A tyrosine, with its broad aromatic ring, lies on a strand of the target, a UPF0033 domain-containing protein from Mogibacterium. That strand, a neighboring helix and the loop between them form the site considered here, and the binder is a nanobody (VHH). All structures and binding effects described below come from computation, and none has been measured.

The target sequence, which may be one domain of the protein, is: MNKVDARGYSCPEPVIMTQNAVKDGTPVEVLVDSMTPVKNISRYAANNKLSMEYSETPEGDYLITLK

The starting nanobody is: QVQLVESGGGLVQAGDSLRLSCAASGRTSTLLLVAWFRQAPGKEREFVAAIIILTEDTYYADSVRGRFTISKDNAKNTVNLRMNSLKSEDTAIYYCAASHILSVLLISPVSLYAYWGQGTQVTVSS

Backbone model:
Amino acid sequence: MNKVDARGYSCPEPVIMTQNAVKDGTPVEVLVDSMTPVKNISRYAANNKLSMEYSETPEGDYLITLK
Amino acid sequence: QVQLVESGGGLVQAGDSLRLSCAASGRTSTLLLVAWFRQAPGKEREFVAAIIILTEDTYYADSVRGRFTISKDNAKNTVNLRMNSLKSEDTAIYYCAASHILSVLLISPVSLYAYWGQGTQVTVSS
């Protein structure tokens, strides 16, 4: 599984969903709807030695890529 | 594109303190890392310190740990380097660098950072 739609979930669920997808291998794309999960996933990425980048979608969501 | 402008360099005496600022403009909303590097004459650019923009977690080269502090000023939208207890070996051009990529394993190589300022000179005399 390479793609995770975590919009509409409250913490800690987007991080948990991300962790589960990473277990299946990188790269992983994660879609979230606020900056709170972006920040929490960035902490997860740093602590787990993953590379991360993100962009804002036209709809105002955030697309995160972990490698 | 991201533009970075450093300020605050100058001539000081050993033992003095100095504060550098890095102002970012352009497409800054998705930056994840800002770092300071320095380059003494005849040497390679070396990593000094970095901050993760979203978490404000900080990383330091061993040569500056305990003397330098990197921080983010949200009101001014700057990243600052407070340099205490300066030594002659701190003399260098200091560069601000930024990346849209967060990688702790690759935080110190210059290749992680896509954007660079023009640098500010810091000179520490005895």

Residues are numbered sequentially along each chain, without an antibody numbering scheme. In the starting model, the binder's CDR1 lies against the target's strand from Met52 to Tyr54. CDR2 meets the target's helix between Met35 and Arg43, and CDR3 reaches across helix, loop and strand. Every mutation is made in the nanobody, and each mutant is compared with the baseline, the best design up to that point.

With proline in place of Val110, in CDR3, the nanobody is expected to be a stronger binder. Neither residue makes a persistent contact with the target, so the interface offers no direct explanation. Proline restricts the backbone and may help hold the loop in a useful shape. This mutant becomes the baseline.

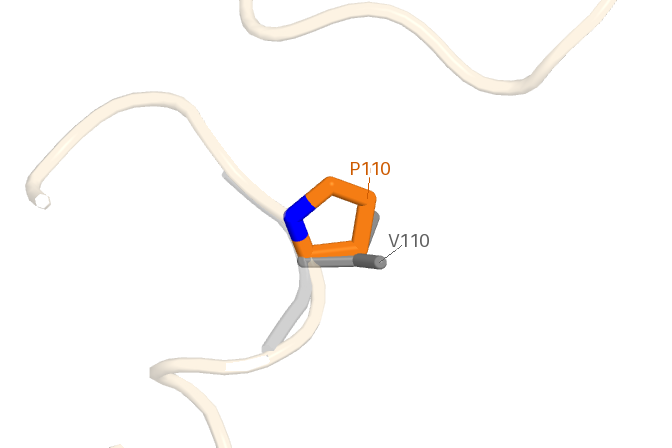
Proline in place of Val110, with no target residue near enough to draw; close-ups show the old side chain in gray, the new one in orange and any target residues in blue. Each close-up shows one of several predicted models, with close polar atoms joined by dashes; the text counts only contacts that most of the models share.

Lysine in place of Leu102, also in CDR3, makes the nanobody far less likely to bind, by the model. The leucine rests against the target's Ser42 while its backbone forms a hydrogen bond with the backbone of the target's Met52, linking helix and strand. The mutant has no reliable predicted placement. Enclosing a charged amine here probably costs too much lost hydration, and the leucine stays.

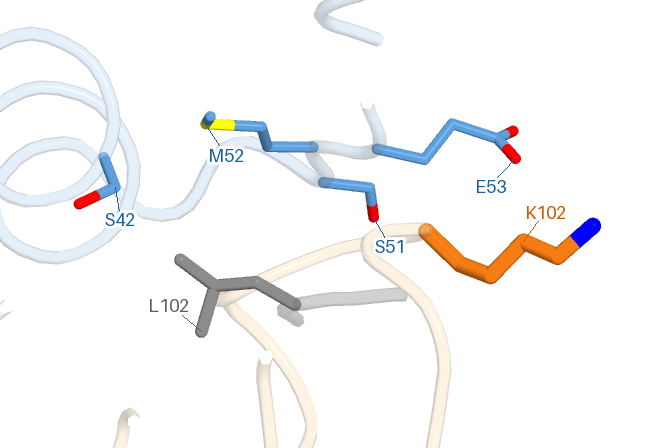
Lysine in place of Leu102, laid onto the baseline pose beside the target's Ser42, Ser51, Met52 and Glu53.

A mutant with arginine in place of Leu32, in CDR1, underperforms badly in silico. Leu32 lies along the target's Met52, Glu53 and Tyr54, and with arginine the model cannot settle on a complex. A nearby glutamate might seem to invite a positive charge, but this position appears to need compact nonpolar packing instead.

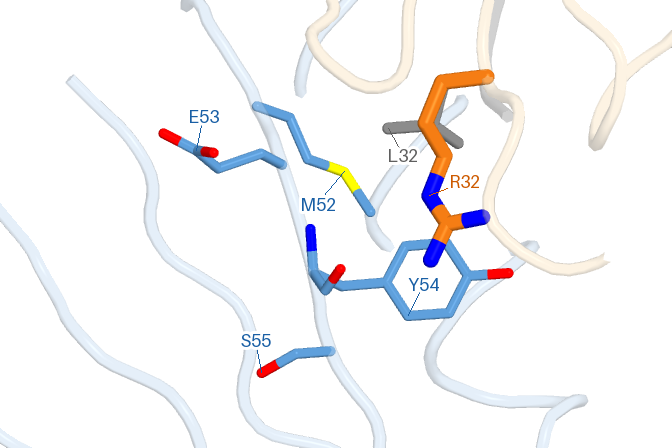
Arginine in place of Leu32, superimposed on the baseline pose with target residues Met52 to Ser55.

Glutamine in place of Asp57, in CDR2, is greatly inferior by the score. In the baseline, the aspartate forms a salt bridge with Arg43 on the target's helix. Glutamine makes a hydrogen bond to the target's Asn47 instead, and the binder's Leu32 loses its packing against Glu53. A neutral hydrogen bond seems a poor substitute for the charge pair, so Asp57 is retained.

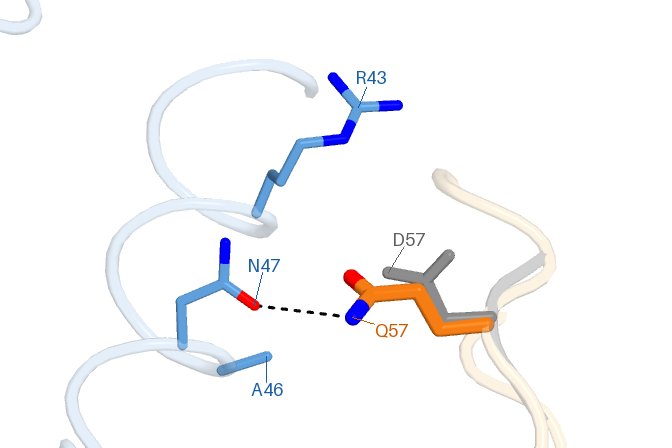
Glutamine in place of Asp57, with Arg43, Ala46 and Asn47 of the target.

With phenylalanine in place of Asp57, the expectation is a much weaker binder. An aromatic ring can stack against arginine, but it cannot preserve the salt bridge to the target's Arg43, and no convincing complex emerges. Both the polar and the aromatic replacement remove the negative charge, which suggests that the charge matters.

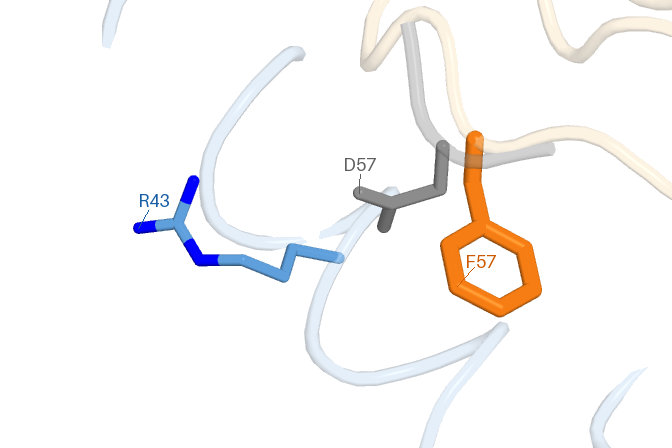
Phenylalanine in place of Asp57, shown with the target's Arg43.

Glutamine in place of Leu32 leaves the nanobody much less likely to bind, by the model. The packing along the target's Met52 to Tyr54 gives way to an uncertain pose. Glutamine is uncharged and not far from leucine in size, so arginine's charge and length are unlikely to be the whole story at this position. Polarity itself seems unwelcome.

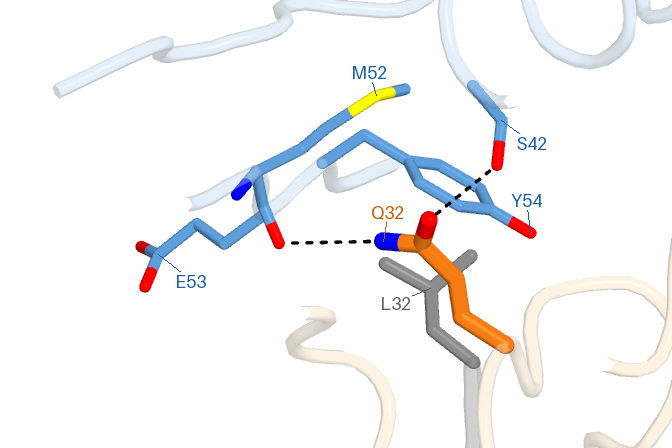
Glutamine in place of Leu32, near target residues Ser42, Met52, Glu53 and Tyr54.

Arginine in place of Ser108, in CDR3, outperforms the baseline in silico. Neither the serine nor the arginine engages the target consistently, and the contacts leave the gain unexplained. The mutation is carried forward alongside Pro110.

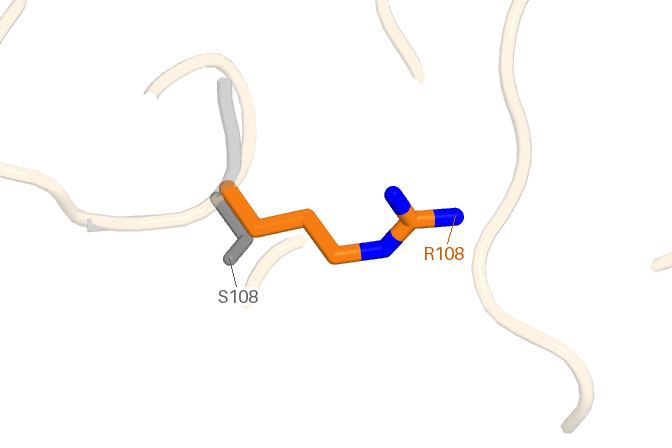
Arginine in place of Ser108, with no target residue close enough to show.

The mutant with tyrosine in place of Ile101, in CDR3, is far inferior by the score. Isoleucine only grazes the target's Met52 and Glu53, yet with tyrosine the model finds no dependable arrangement of the two proteins. The large ring may crowd the strand or disturb the binder's adjacent Leu102. A light contact need not mean spare room.

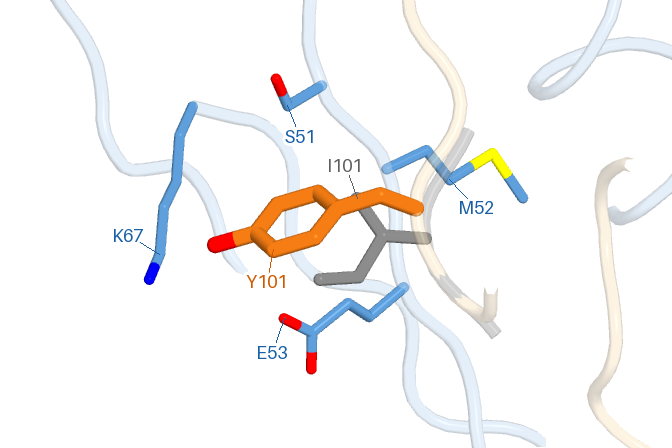
Tyrosine in place of Ile101, with the target's Ser51, Met52, Glu53 and Lys67.

Methionine in place of Ile101 is expected to give a weaker binder, though the loss is smaller than with tyrosine. The flexible chain packs against the target's Ser51 and Glu53, making fuller contact than isoleucine does, but to no advantage. Since both replacements lack isoleucine's branch next to the backbone, that branch may help shape CDR3. Ile101 remains.

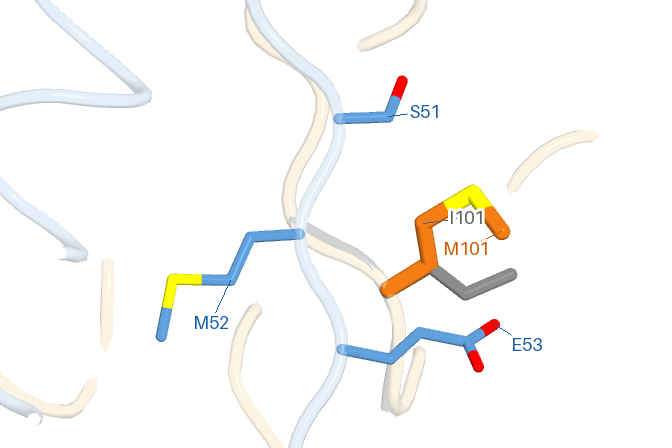
Methionine in place of Ile101, beside Ser51, Met52 and Glu53 of the target.

With glycine in place of Tyr59, in CDR2, the nanobody underperforms by a wide margin in silico. The tyrosine merely brushes the target's Ala46, but the mutant cannot be placed with confidence. So slight a contact hardly accounts for the loss. Removing the ring and freeing the backbone may deprive the binding loops of support.

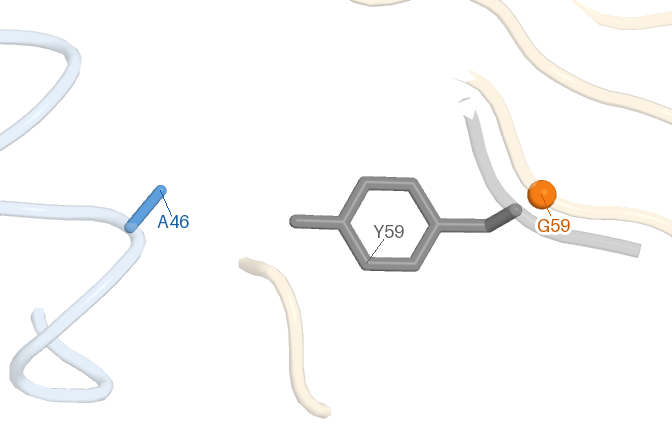
Glycine in place of Tyr59, with the target's Ala46.

Phenylalanine in place of Leu102 makes the nanobody less likely to bind, by the model. The backbone hydrogen bond to the target's Met52 survives, and the ring extends the packing from Ser42 to Ala45, Ala46 and Met52. The binder's Leu54 and Thr55 also gain contact with the target's Ser42, and Thr55 forms a hydrogen bond involving the backbone with the target's Arg43. These additions do not explain the decline. The ring perhaps fits only with some strain, and leucine is kept.

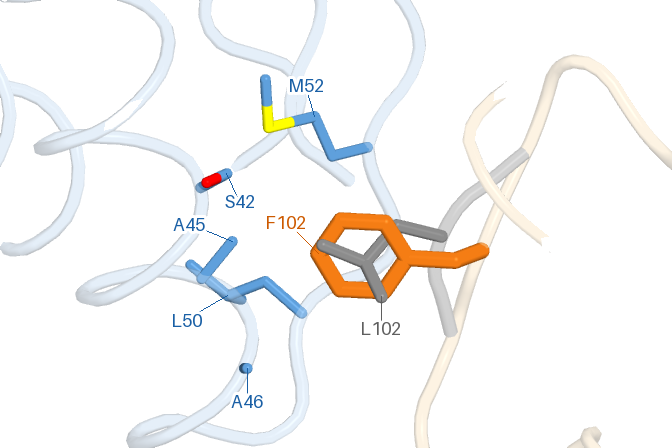
Phenylalanine in place of Leu102, among the target's Ser42, Ala45, Ala46, Leu50 and Met52.

Arginine in place of Ile52, in CDR2, is expected to produce a far weaker binder. The isoleucine makes only glancing contact with the target's Ala46, and the mutant's position on the target is unresolved. A long, charged side chain may disrupt packing among the binder's loops, or sit unfavorably near a helix that already carries positive charges.

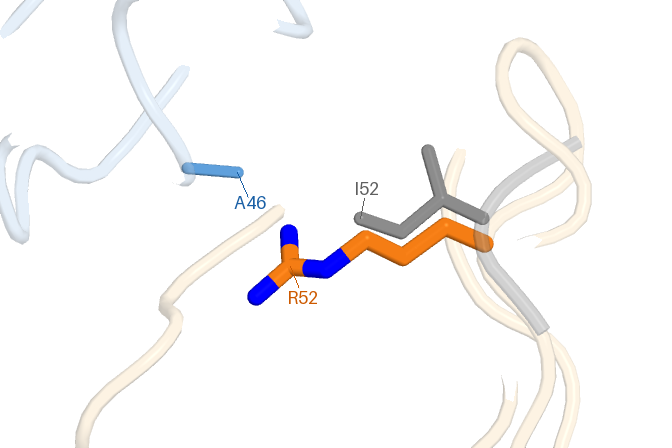
Arginine in place of the binder's Ile52, with Ala46 of the target.

Serine in place of Pro109, in CDR3, is superior by the score. Neither residue has a lasting contact with the target. The baseline has consecutive prolines at 109 and 110, and relaxing one may let the loop settle more comfortably, although the contacts cannot confirm this. Ser109 joins Arg108 and Pro110 in the new baseline.

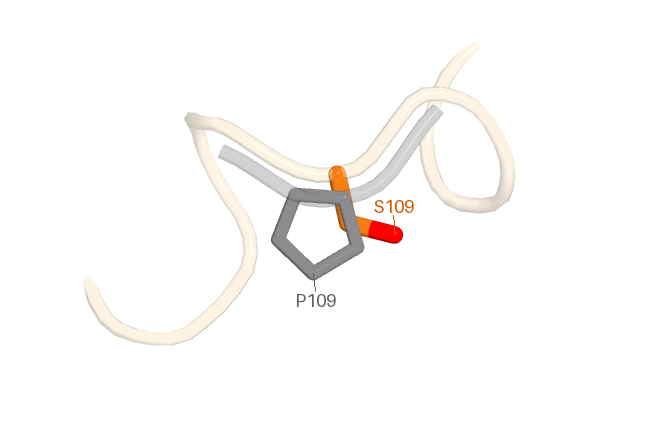
Serine in place of Pro109, with no target residue within drawing distance.

With tyrosine in place of Leu32, the mutant falls to a far inferior standing by the score. Where leucine fits against the target's Met52, Glu53 and Tyr54, tyrosine yields no trustworthy pose. It offers nonpolar surface, but also a bulky ring and a hydroxyl. Taken with arginine and glutamine, it points to a place suited to a modest, wholly nonpolar side chain.

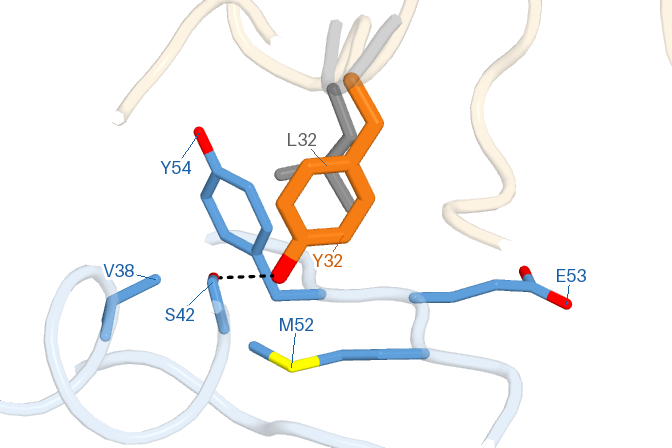
Tyrosine in place of Leu32, with target residues Val38, Ser42, Met52, Glu53 and Tyr54.

Serine in place of Arg108, which restores the original residue, performs about as well as the baseline in silico. Again neither side chain holds a contact with the target. Arginine's earlier advantage arose with proline at 109 and is not evident with serine there, so it may depend on the surrounding loop. The baseline keeps Arg108.

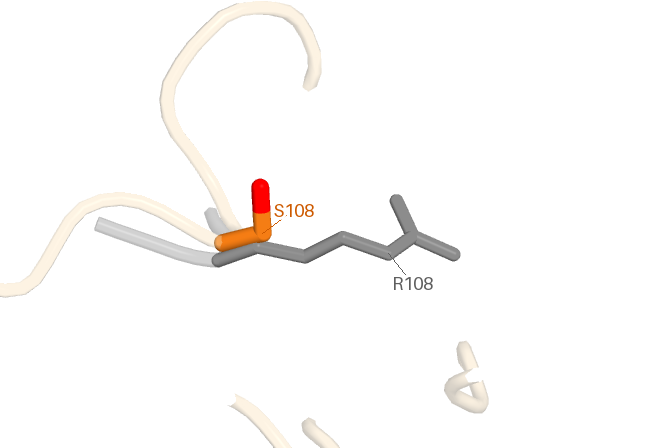
Serine in place of Arg108, with no target residue near enough to appear.

Alanine in place of Ser29, in CDR1, leaves the nanobody about as likely to bind, by the model. Both residues make the backbone hydrogen bond with the target's Tyr54, so the serine hydroxyl appears dispensable. With nothing gained, Ser29 stays.

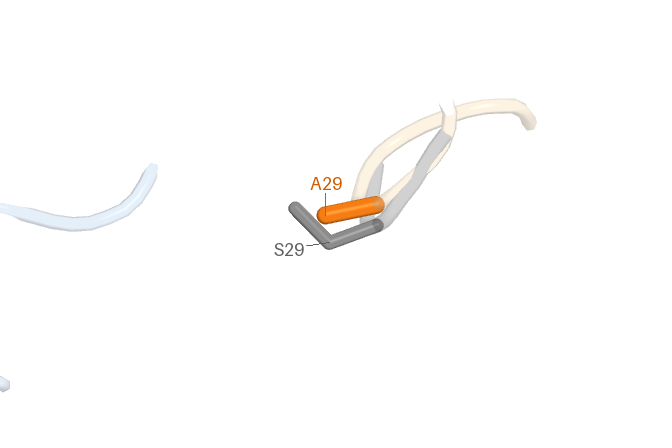
Alanine in place of Ser29, shown without target residues because none is close enough to draw.

Glycine in place of Thr30, in CDR1, is on a par with the baseline by the score. Threonine packs against the target's Tyr54, which glycine scarcely reaches. The binder's Ser29 also loses its hydrogen bond to Tyr54, while its Ile101 gains packing against the target's Glu53. These changes may offset each other, or this edge of the interface may contribute little. The mutation is not adopted.

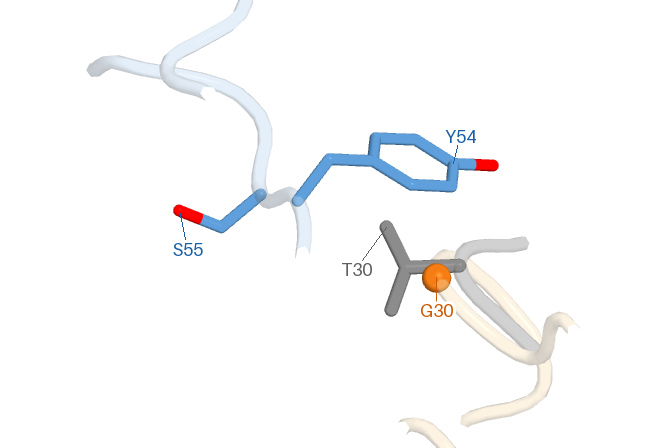
Glycine in place of Thr30, beside the target's Tyr54 and Ser55.

Valine in place of Leu102 is expected to make a much weaker binder. Leucine's packing on the target's Ser42 and its backbone bond to Met52 give way to a complex the model cannot define. Valine is nonpolar but shorter, and it branches closer to the backbone, so it may fail to fill the space. With lysine and phenylalanine also inferior, both shape and nonpolar character seem to count here.

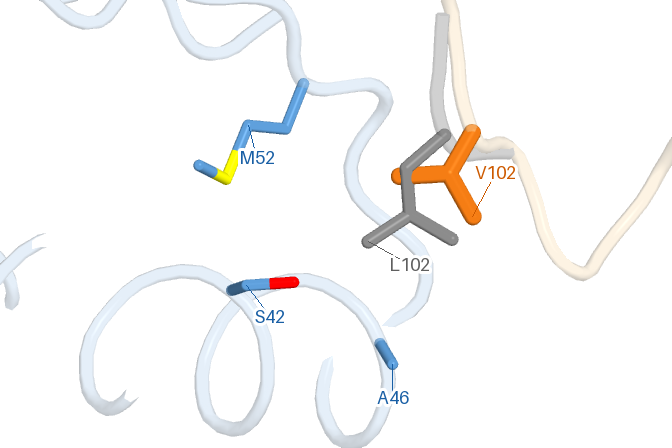
Valine in place of Leu102, with Ser42, Ala46 and Met52 of the target.

The best design overall carries arginine in place of Ser108, serine in place of Pro109 and proline in place of Val110. It is far superior to the starting nanobody by the score, and its interface is predicted with confidence.

Its sequence is: QVQLVESGGGLVQAGDSLRLSCAASGRTSTLLLVAWFRQAPGKEREFVAAIIILTEDTYYADSVRGRFTISKDNAKNTVNLRMNSLKSEDTAIYYCAASHILSVLLIRSPSLYAYWGQGTQVTVSS

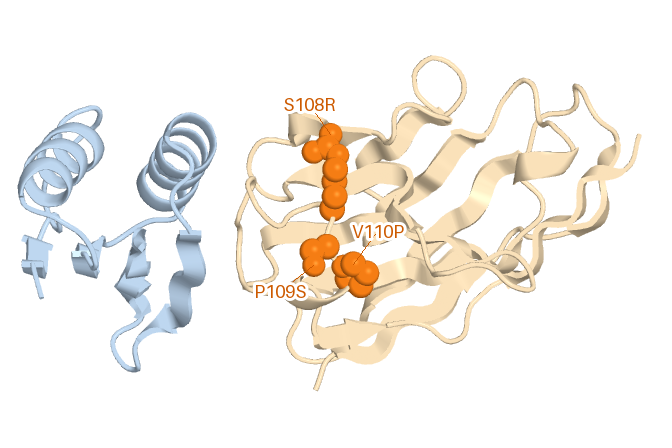
The whole final complex, with the target in pale blue, the binder in pale orange and the side chains that differ from the start as orange spheres.

For this target, the predictions favor a binder that combines closely fitted nonpolar side chains with a well-placed negative charge. They call for leucine at binder position 32, against the target's Met52 to Tyr54, and leucine at 102, against the target's Ser42 with a backbone hydrogen bond to Met52. They also favor aspartate at 57, paired with the target's Arg43. The binder's Leu54 and Thr55 cover the helix, and its Ser103, Val104 and Leu105 meet the target's Ser51, Ala46 and Lys49 respectively, though none of these was varied.

The binder's Ile52, Tyr59 and Ile101 are best retained despite their light contacts, whereas positions 29 and 30 tolerate smaller residues. The modelled gains come from CDR3 positions 108 to 110, away from steady contact, where serine at 109 and proline at 110 are favored and 108 then accepts arginine or serine. The predictions argue against polar, charged or aromatic replacements for the two key leucines, against shortening Leu102, against removing the charge at 57, and against assuming that more contact makes a better design.